Target, a sulfurtransferase from Actinomycetes (possibly a single domain of it): MGADALERVAVVVDARAPERFRGEAEPVDPVAGHVPGAVNVDTARNLDNHGHFRGAAELRELYAGVGATEGADVAAYCGSGVTATHDILAMEVAGIHSALFASSWSGWVADPEHPVERG

Starting nanobody: QVQLVESGGGLVQAGGSLRLSCAASGFTFRVWRMEWYRQAPGKEREGVASITPNGHGTRYADSVKGRFTISRDNAKNTVYLQMNSLKPEDTAVYYCNVKGTLRSRGDYAYWGQGTQVTVSA

Predicted complex (target, then binder):
Amino acid sequence: MGADALERVAVVVDARAPERFRGEAEPVDPVAGHVPGAVNVDTARNLDNHGHFRGAAELRELYAGVGATEGADVAAYCGSGVTATHDILAMEVAGIHSALFASSWSGWVADPEHPVERG
Amino acid sequence: QVQLVESGGGLVQAGGSLRLSCAASGFTFRVWRMEWYRQAPGKEREGVASITPNGHGTRYADSVKGRFTISRDNAKNTVYLQMNSLKPEDTAVYYCNVKGTLRSRGDYAYWGQGTQVTVSA
């Protein structure tokens, strides 16, 4: 989905590391931060201590904690659109349907008139 | 040029209701978080409510939670504050606000001129 379609979803999930989300580090793009109103679920949080996906109930609780629940319209993004599929798959395991904002952070900041939030 | 114009203020008795509007122009309204602030006489300006660009994320000051509702209409470039169960302590000038960071301009903030709300006992 494109950036204009994001206004139609209830929850926008940023799949990147927390320090990129907060605007503390940005190794790739010219501007650090996140899409206004987005919530952060780092892909590492989908995994247990052995690197396996957490169970459906645990993932459901995780995503409910950021407002992503079954029946909600949800989108996910990352830096360039690849790693956000990890959060999308985790949400599918939890019974939550979500869509990819494929151009992700790089696409968002390509428009110099798009706002950035930090923190 | 960014403009924010508040309206809907006035005099109302305690327990009454008012709906404030903020008409926005000069920027891509639908991608910006919008906020309401207020300033009572002799007090610092305080945050009242905040709404995400898509309208689904809202936050409220504790003093207004359950009584005030922020909403937006992205087709009309307008943000609203529905104020119910008004109390004399809600008396203030109410401002809408947009702020954030732009790649093109850095940190960026605009305020409306405000609309007076007066709640009589």

The site is mostly loops, with some helical residues. It joins an N-terminal stretch of the target (D4 to A10), the pairs P30/V31 and P36/G37, and a C-terminal run from W108 to R118. The nanobody's CDR2 sits by target E7, V9, A10, P36 and G37, CDR3 follows the C-terminal run, and CDR1 spans the two.

Numbering is sequential along each chain, with no antibody scheme, and residues belong to the binder unless identified as the target's. Nothing here has been assayed: all structures and effects on binding are computed.

## Variant 1: R103K

R103K is predicted to loosen the hold on the target relative to the starting design. In CDR3, R103 lies against target V31 and P112 and hydrogen-bonds to the backbone of target V109. Lysine keeps only the first contact, which suggests that the reach and hydrogen bonding of the guanidinium matter beyond its charge.

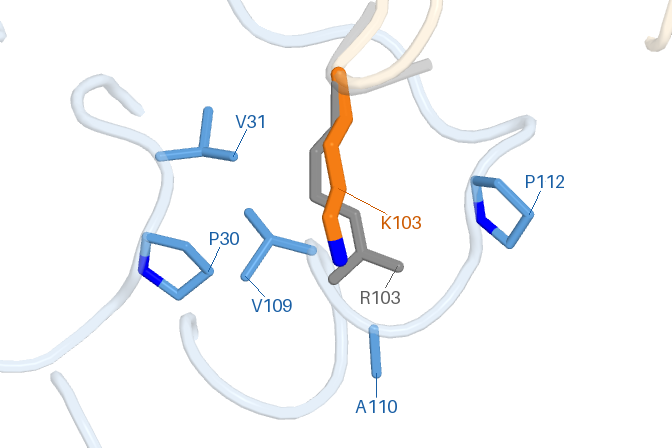
R103K near target V31, V109 and P112, with the old side chain gray, the new one orange and target residues blue. Here and below, any dashes link polar atoms that lie close in one sampled model; the text follows the consensus of the predictions, so the two can differ.

## Variant 2: R30S

The R30S variant is expected to lose a great deal of affinity. R30, in CDR1, rests against target E7, and with serine the complex cannot be modelled reliably. A short, neutral side chain probably offers this acidic patch too little.

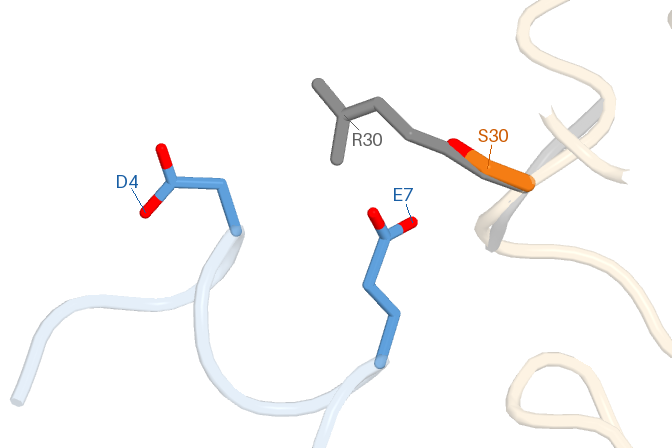
R30S laid onto the earlier pose, beside target D4 and E7.

## Variant 3: S104D

S104D raises the predicted affinity and is carried forward. The CDR3 serine hydrogen-bonds to target E113, whereas aspartate merely grazes target P112. The design improves while giving up a hydrogen bond, so the contacts do not explain the gain.

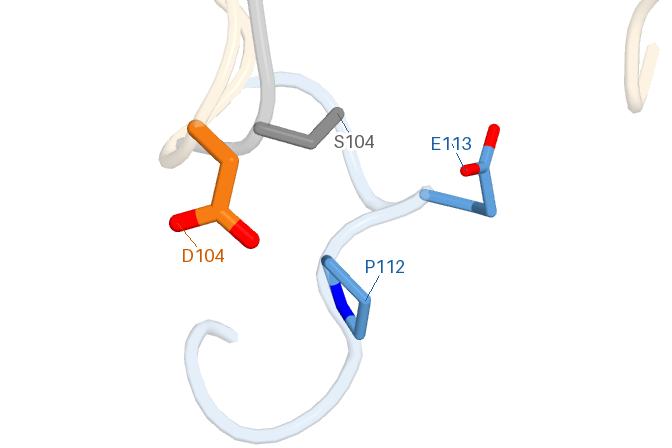
S104D beside target P112 and E113.

## Variant 4: V31P + T101I

With V31P + T101I, computed affinity worsens sharply. The binder's V31, in CDR1, touches target W108 and P115, while T101, in CDR3, makes a backbone-to-backbone hydrogen bond with target V116. The variant has no dependable placement. Proline may distort CDR1, but the two effects cannot be separated.

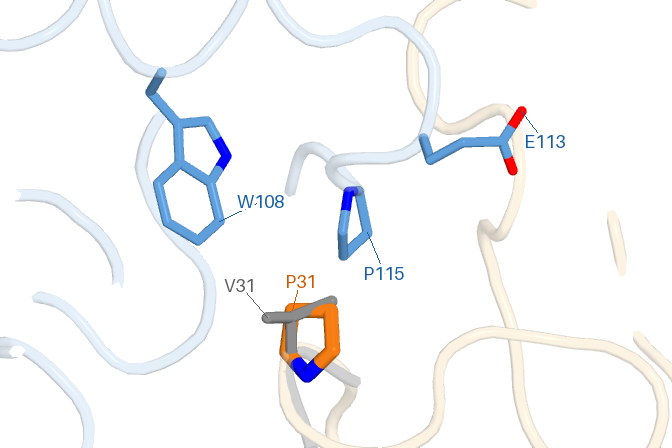
V31P superimposed on the earlier pose, with target W108, E113 and P115.

## Variant 5: G100W

The predicted outcome for G100W, against the best design so far, is a large loss. G100, in CDR3, only brushes target V116, and tryptophan leaves the binding mode uncertain. There may be no room for a side chain, or the loop may need glycine's backbone freedom.

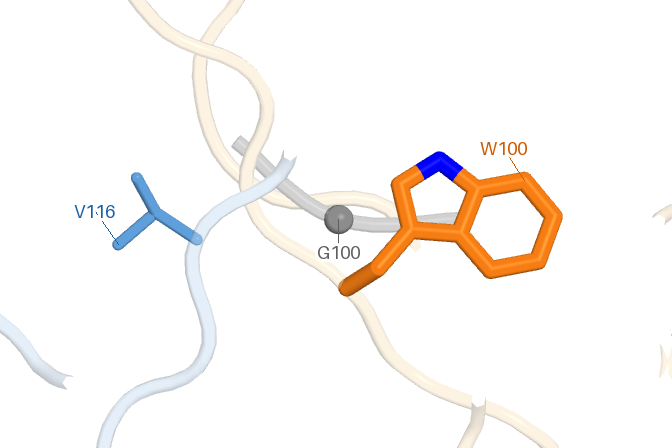
G100W next to target V116.

## Variant 6: N54G + G100Q

N54G + G100Q leaves the modelled grip much looser. N54, in CDR2, leans on target E7 and hydrogen-bonds to the backbone of target V9. The pair removes that side chain and adds one at position 100, close to target V116. No convincing complex emerges, and either substitution could be responsible.

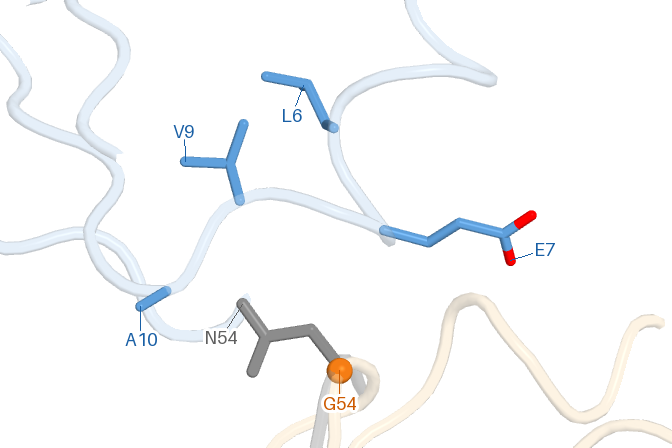
N54G overlaid on the earlier pose, near target E7, V9 and A10.

## Variant 7: L102Q + R103K

The L102Q + R103K variant is predicted to bind far more weakly. In CDR3, glutamine trades leucine's packing against target E113 for a hydrogen bond to that residue's backbone. Lysine gives up target P112 and arginine's backbone hydrogen bonds, which in the best design so far reach both target V109 and A110. Since R103K is unfavorable alone, it probably contributes, though L102Q may add to the cost.

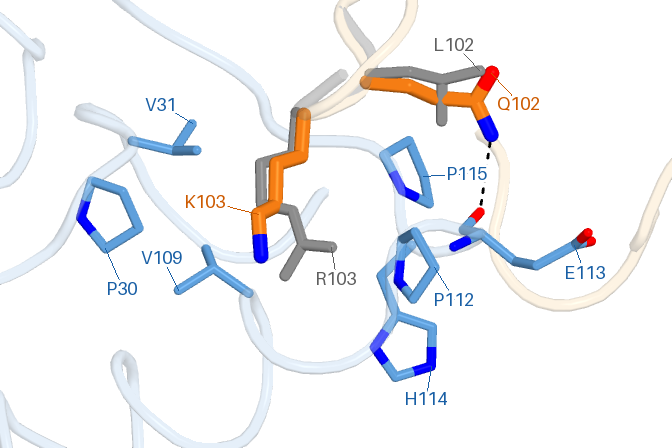
L102Q + R103K among target V31, V109, P112 and E113.

## Variant 8: N54Y + T101D

N54Y + T101D lowers the expected affinity steeply. Tyrosine replaces the small amide that bonds to target V9, and aspartate puts a charge where CDR3 pairs with target V116. Both are plausible liabilities, but the modelled complex is too uncertain to show which contacts fail.

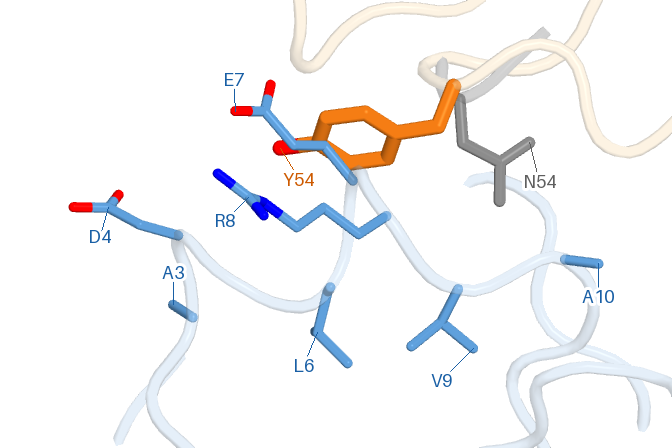
N54Y laid onto the earlier pose, with target L6, E7, V9 and A10.

## Variant 9: R30Q

With R30Q, predicted affinity worsens. In the best design so far, R30 forms salt bridges with target D4 and E7. Glutamine still touches target E7 but makes neither bridge, and a new hydrogen bond from N54 to the backbone of target A10 does not compensate. Together with R30S, this argues for a positive charge here.

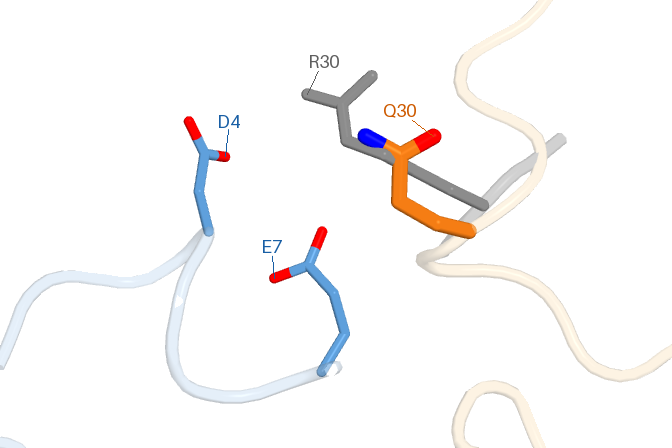
R30Q facing target D4 and E7.

## Variant 10: T101D

For T101D, the computed result is a heavy loss. Threonine's hydrogen bond to target V116 uses main-chain atoms that aspartate also has, yet the variant finds no reliable pose. The likely problem is the cost of stripping water from a carboxylate so close to the paired backbones. This substitution alone could account for variant 8.

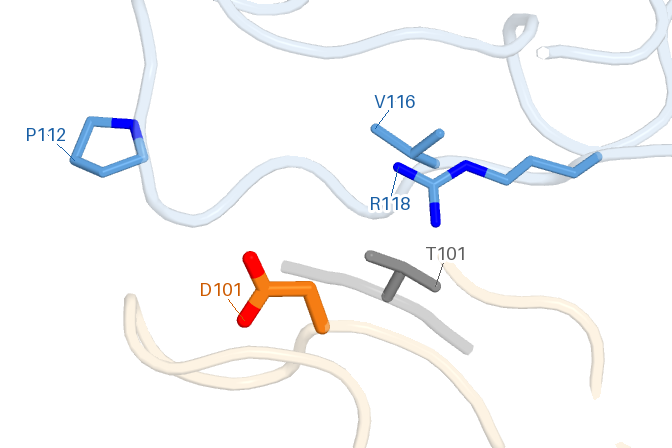
T101D superimposed on the earlier pose, near target P112, V116 and R118.

## Variant 11: T101M + R103W

T101M + R103W leaves the predicted hold far weaker. Methionine keeps the backbone bond to target V116 and adds contact with target R118. Tryptophan still covers target V31 and P112 but loses the bonds to the backbone of target V109 and A110. That fits a need for arginine's hydrogen-bond donors, although methionine's share is not isolated.

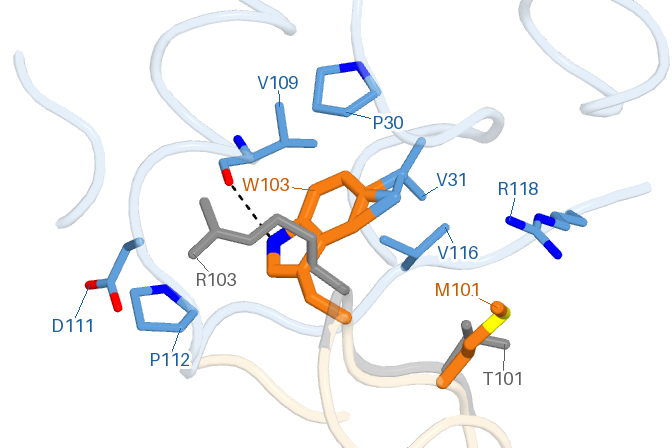
T101M + R103W with target V31, V109, P112, V116 and R118.

## Variant 12: V31L + T52I

The V31L + T52I variant is expected to gain affinity, and both substitutions are kept. L31 holds on to target P115 but no longer meets target W108. In CDR2, I52 sits against target G37 as threonine did, while CDR1's R33 gains packing against its salt-bridge partner, target E117. Slightly larger aliphatic side chains may seat the loops better, but neither can be credited individually.

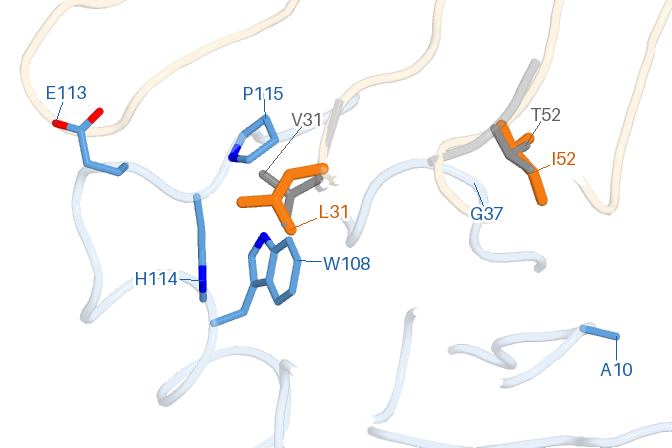
V31L + T52I with target G37, W108 and P115.

## Variant 13: I52F + R105S

I52F + R105S greatly lowers the modelled affinity. Phenylalanine stays against target G37, while serine gives up the CDR3 salt bridge from R105 to target E113. A new hydrogen bond between T101 and target R118 does not rescue the pair. The ring may be too bulky against the target backbone, or the lost bridge may matter; this variant cannot distinguish the two.

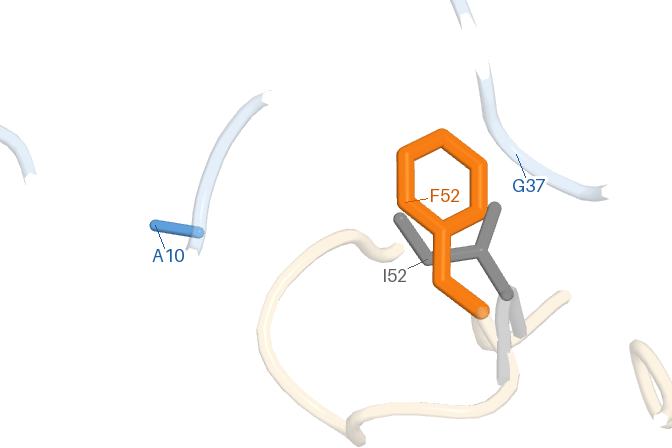
I52F beside target A10 and G37.

## Variant 14: Y108I

With Y108I, predicted affinity improves, and the substitution joins the best design so far. Neither side chain at this CDR3 position keeps steady contact with the target, so the contacts give no direct explanation. An effect on the loop's shape is possible.

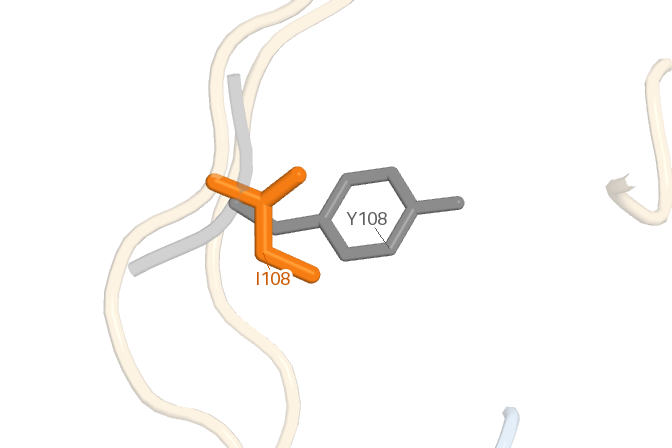
Y108I, with no target residue close enough to draw.

## Variant 15: T101V

Against the best design so far, T101V is predicted to be a wash, and threonine stays. Valine has nearly the same shape and preserves both the backbone bond to target V116 and the packing against target V116 and R118. A salt bridge from CDR3's D107 to target R118 disappears without evident net cost. The threonine hydroxyl appears dispensable.

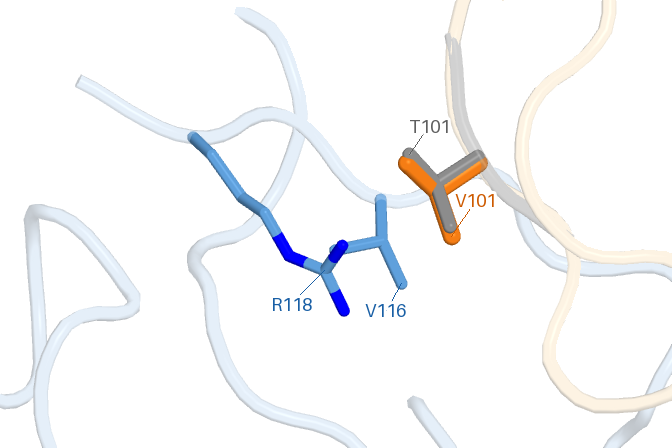
T101V alongside target V116 and R118.

## Variant 16: L31N + T101D

L31N + T101D loosens the computed hold severely. Polar side chains replace the leucine on target P115 and the threonine against target V116 and R118, and the binder can no longer be placed with confidence. T101D is already very costly alone, so we learn little about asparagine.

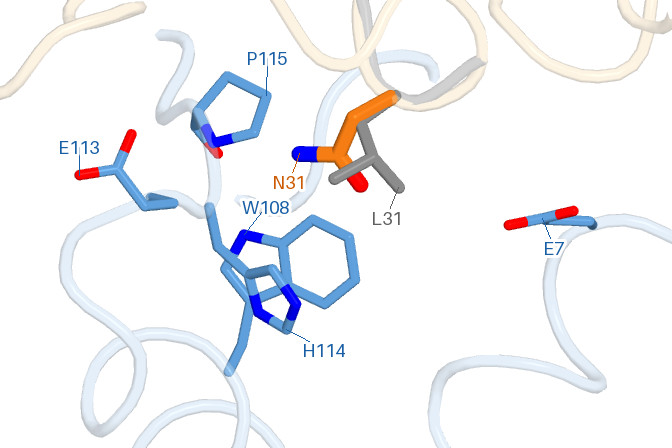
L31N overlaid on the earlier pose, near target W108, H114 and P115.

## Variant 17: R105T

The R105T variant is expected to keep about the same affinity, and it is not adopted. Threonine loses the salt bridge to target E113 and makes no lasting contact in its place. The bridge therefore seems to be worth little, which points to I52F as the likelier problem in variant 13, though serine and threonine need not behave alike.

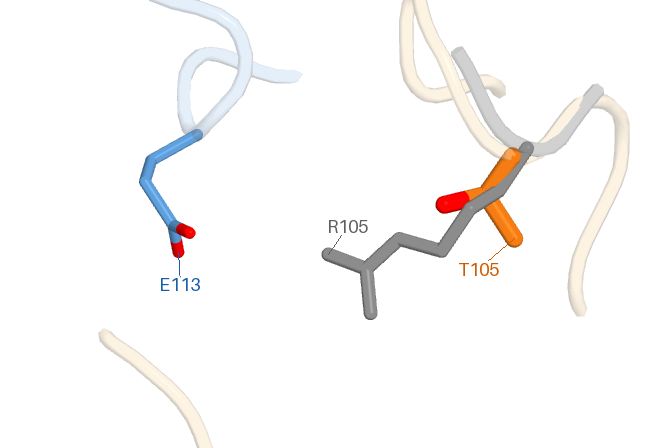
R105T near target E113.

## Variant 18: N54W

N54W lowers the predicted affinity. Tryptophan spreads over target L6, E7, V12, V35 and W108 and hydrogen-bonds to the backbone of target P36, while R30 gains a bridge to target D4. However, the bond to target V9 goes, as does the packing of R33 against target E117 and of CDR2's H56 against target A10. The big ring seems to win its contacts at the expense of its neighbors' fit.

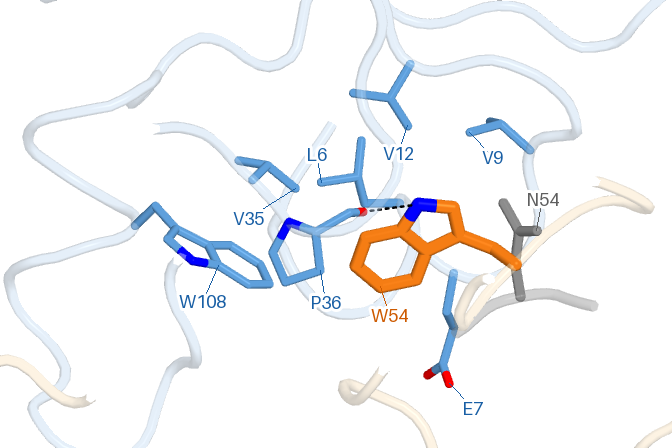
N54W among target L6, E7, V9, V12, V35, P36 and W108.

## Variant 19: L31V + D104S

The modelled outcome for L31V + D104S is a large loss. Both positions return to their starting residues: valine regains target W108, and serine hydrogen-bonds to target E113 and the backbone of target P112. R30 also picks up target D4, while R33 loses its packing against target E117. These contacts hardly explain so large a drop, but at least one of L31 and D104 appears to matter.

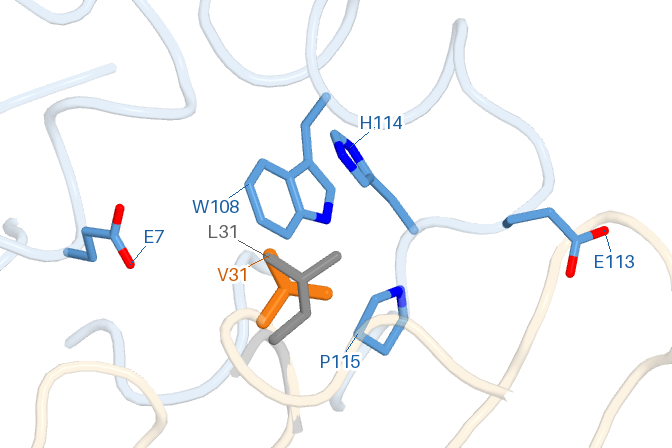
L31V with target W108, H114 and P115.

## The best design and what the target wants

The best design overall is variant 14, which carries V31L + T52I + S104D + Y108I. It is predicted to bind far better than the starting nanobody, and its interface is modelled with confidence.

Final sequence: QVQLVESGGGLVQAGGSLRLSCAASGFTFRLWRMEWYRQAPGKEREGVASIIPNGHGTRYADSVKGRFTISRDNAKNTVYLQMNSLKPEDTAVYYCNVKGTLRDRGDIAYWGQGTQVTVSA

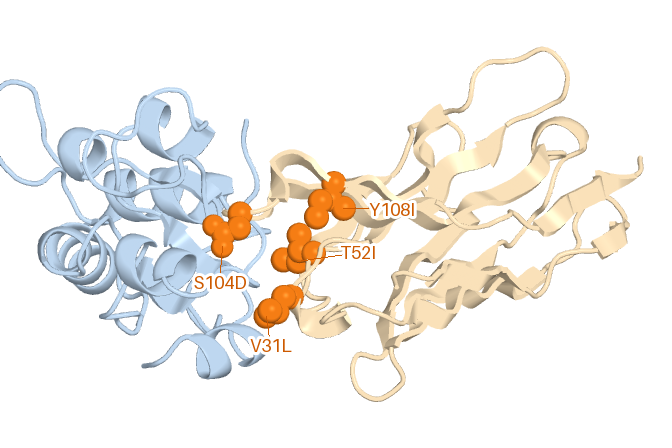
The final complex, with the target pale blue, the binder pale orange and side chains that differ from the start as orange spheres.

The predictions favor a binder that hydrogen-bonds to this target's backbone. That means arginine at 103 for target V109 and A110, asparagine at 54 for target V9, and a compact, uncharged threonine or valine at 101, where the main chain pairs with target V116. They also favor arginine at 30, facing acidic target D4 and E7, whereas the salt bridge from 105 looks optional.

Around these anchors, the preferred combination is leucine at 31 on target P115 with isoleucine at 52 on target G37, and glycine at 100. Aspartate at 104 and isoleucine at 108 help for reasons the contacts do not reveal. W32, R33, P53 and H56 also line the interface, but their preferences are untested.

The predictions argue against aspartate at 101, tryptophan at 54 or 100, replacing the arginine at 30 or 103, and, less certainly, an aromatic ring at 52. At this site, extra contacts alone are a poor guide to predicted affinity.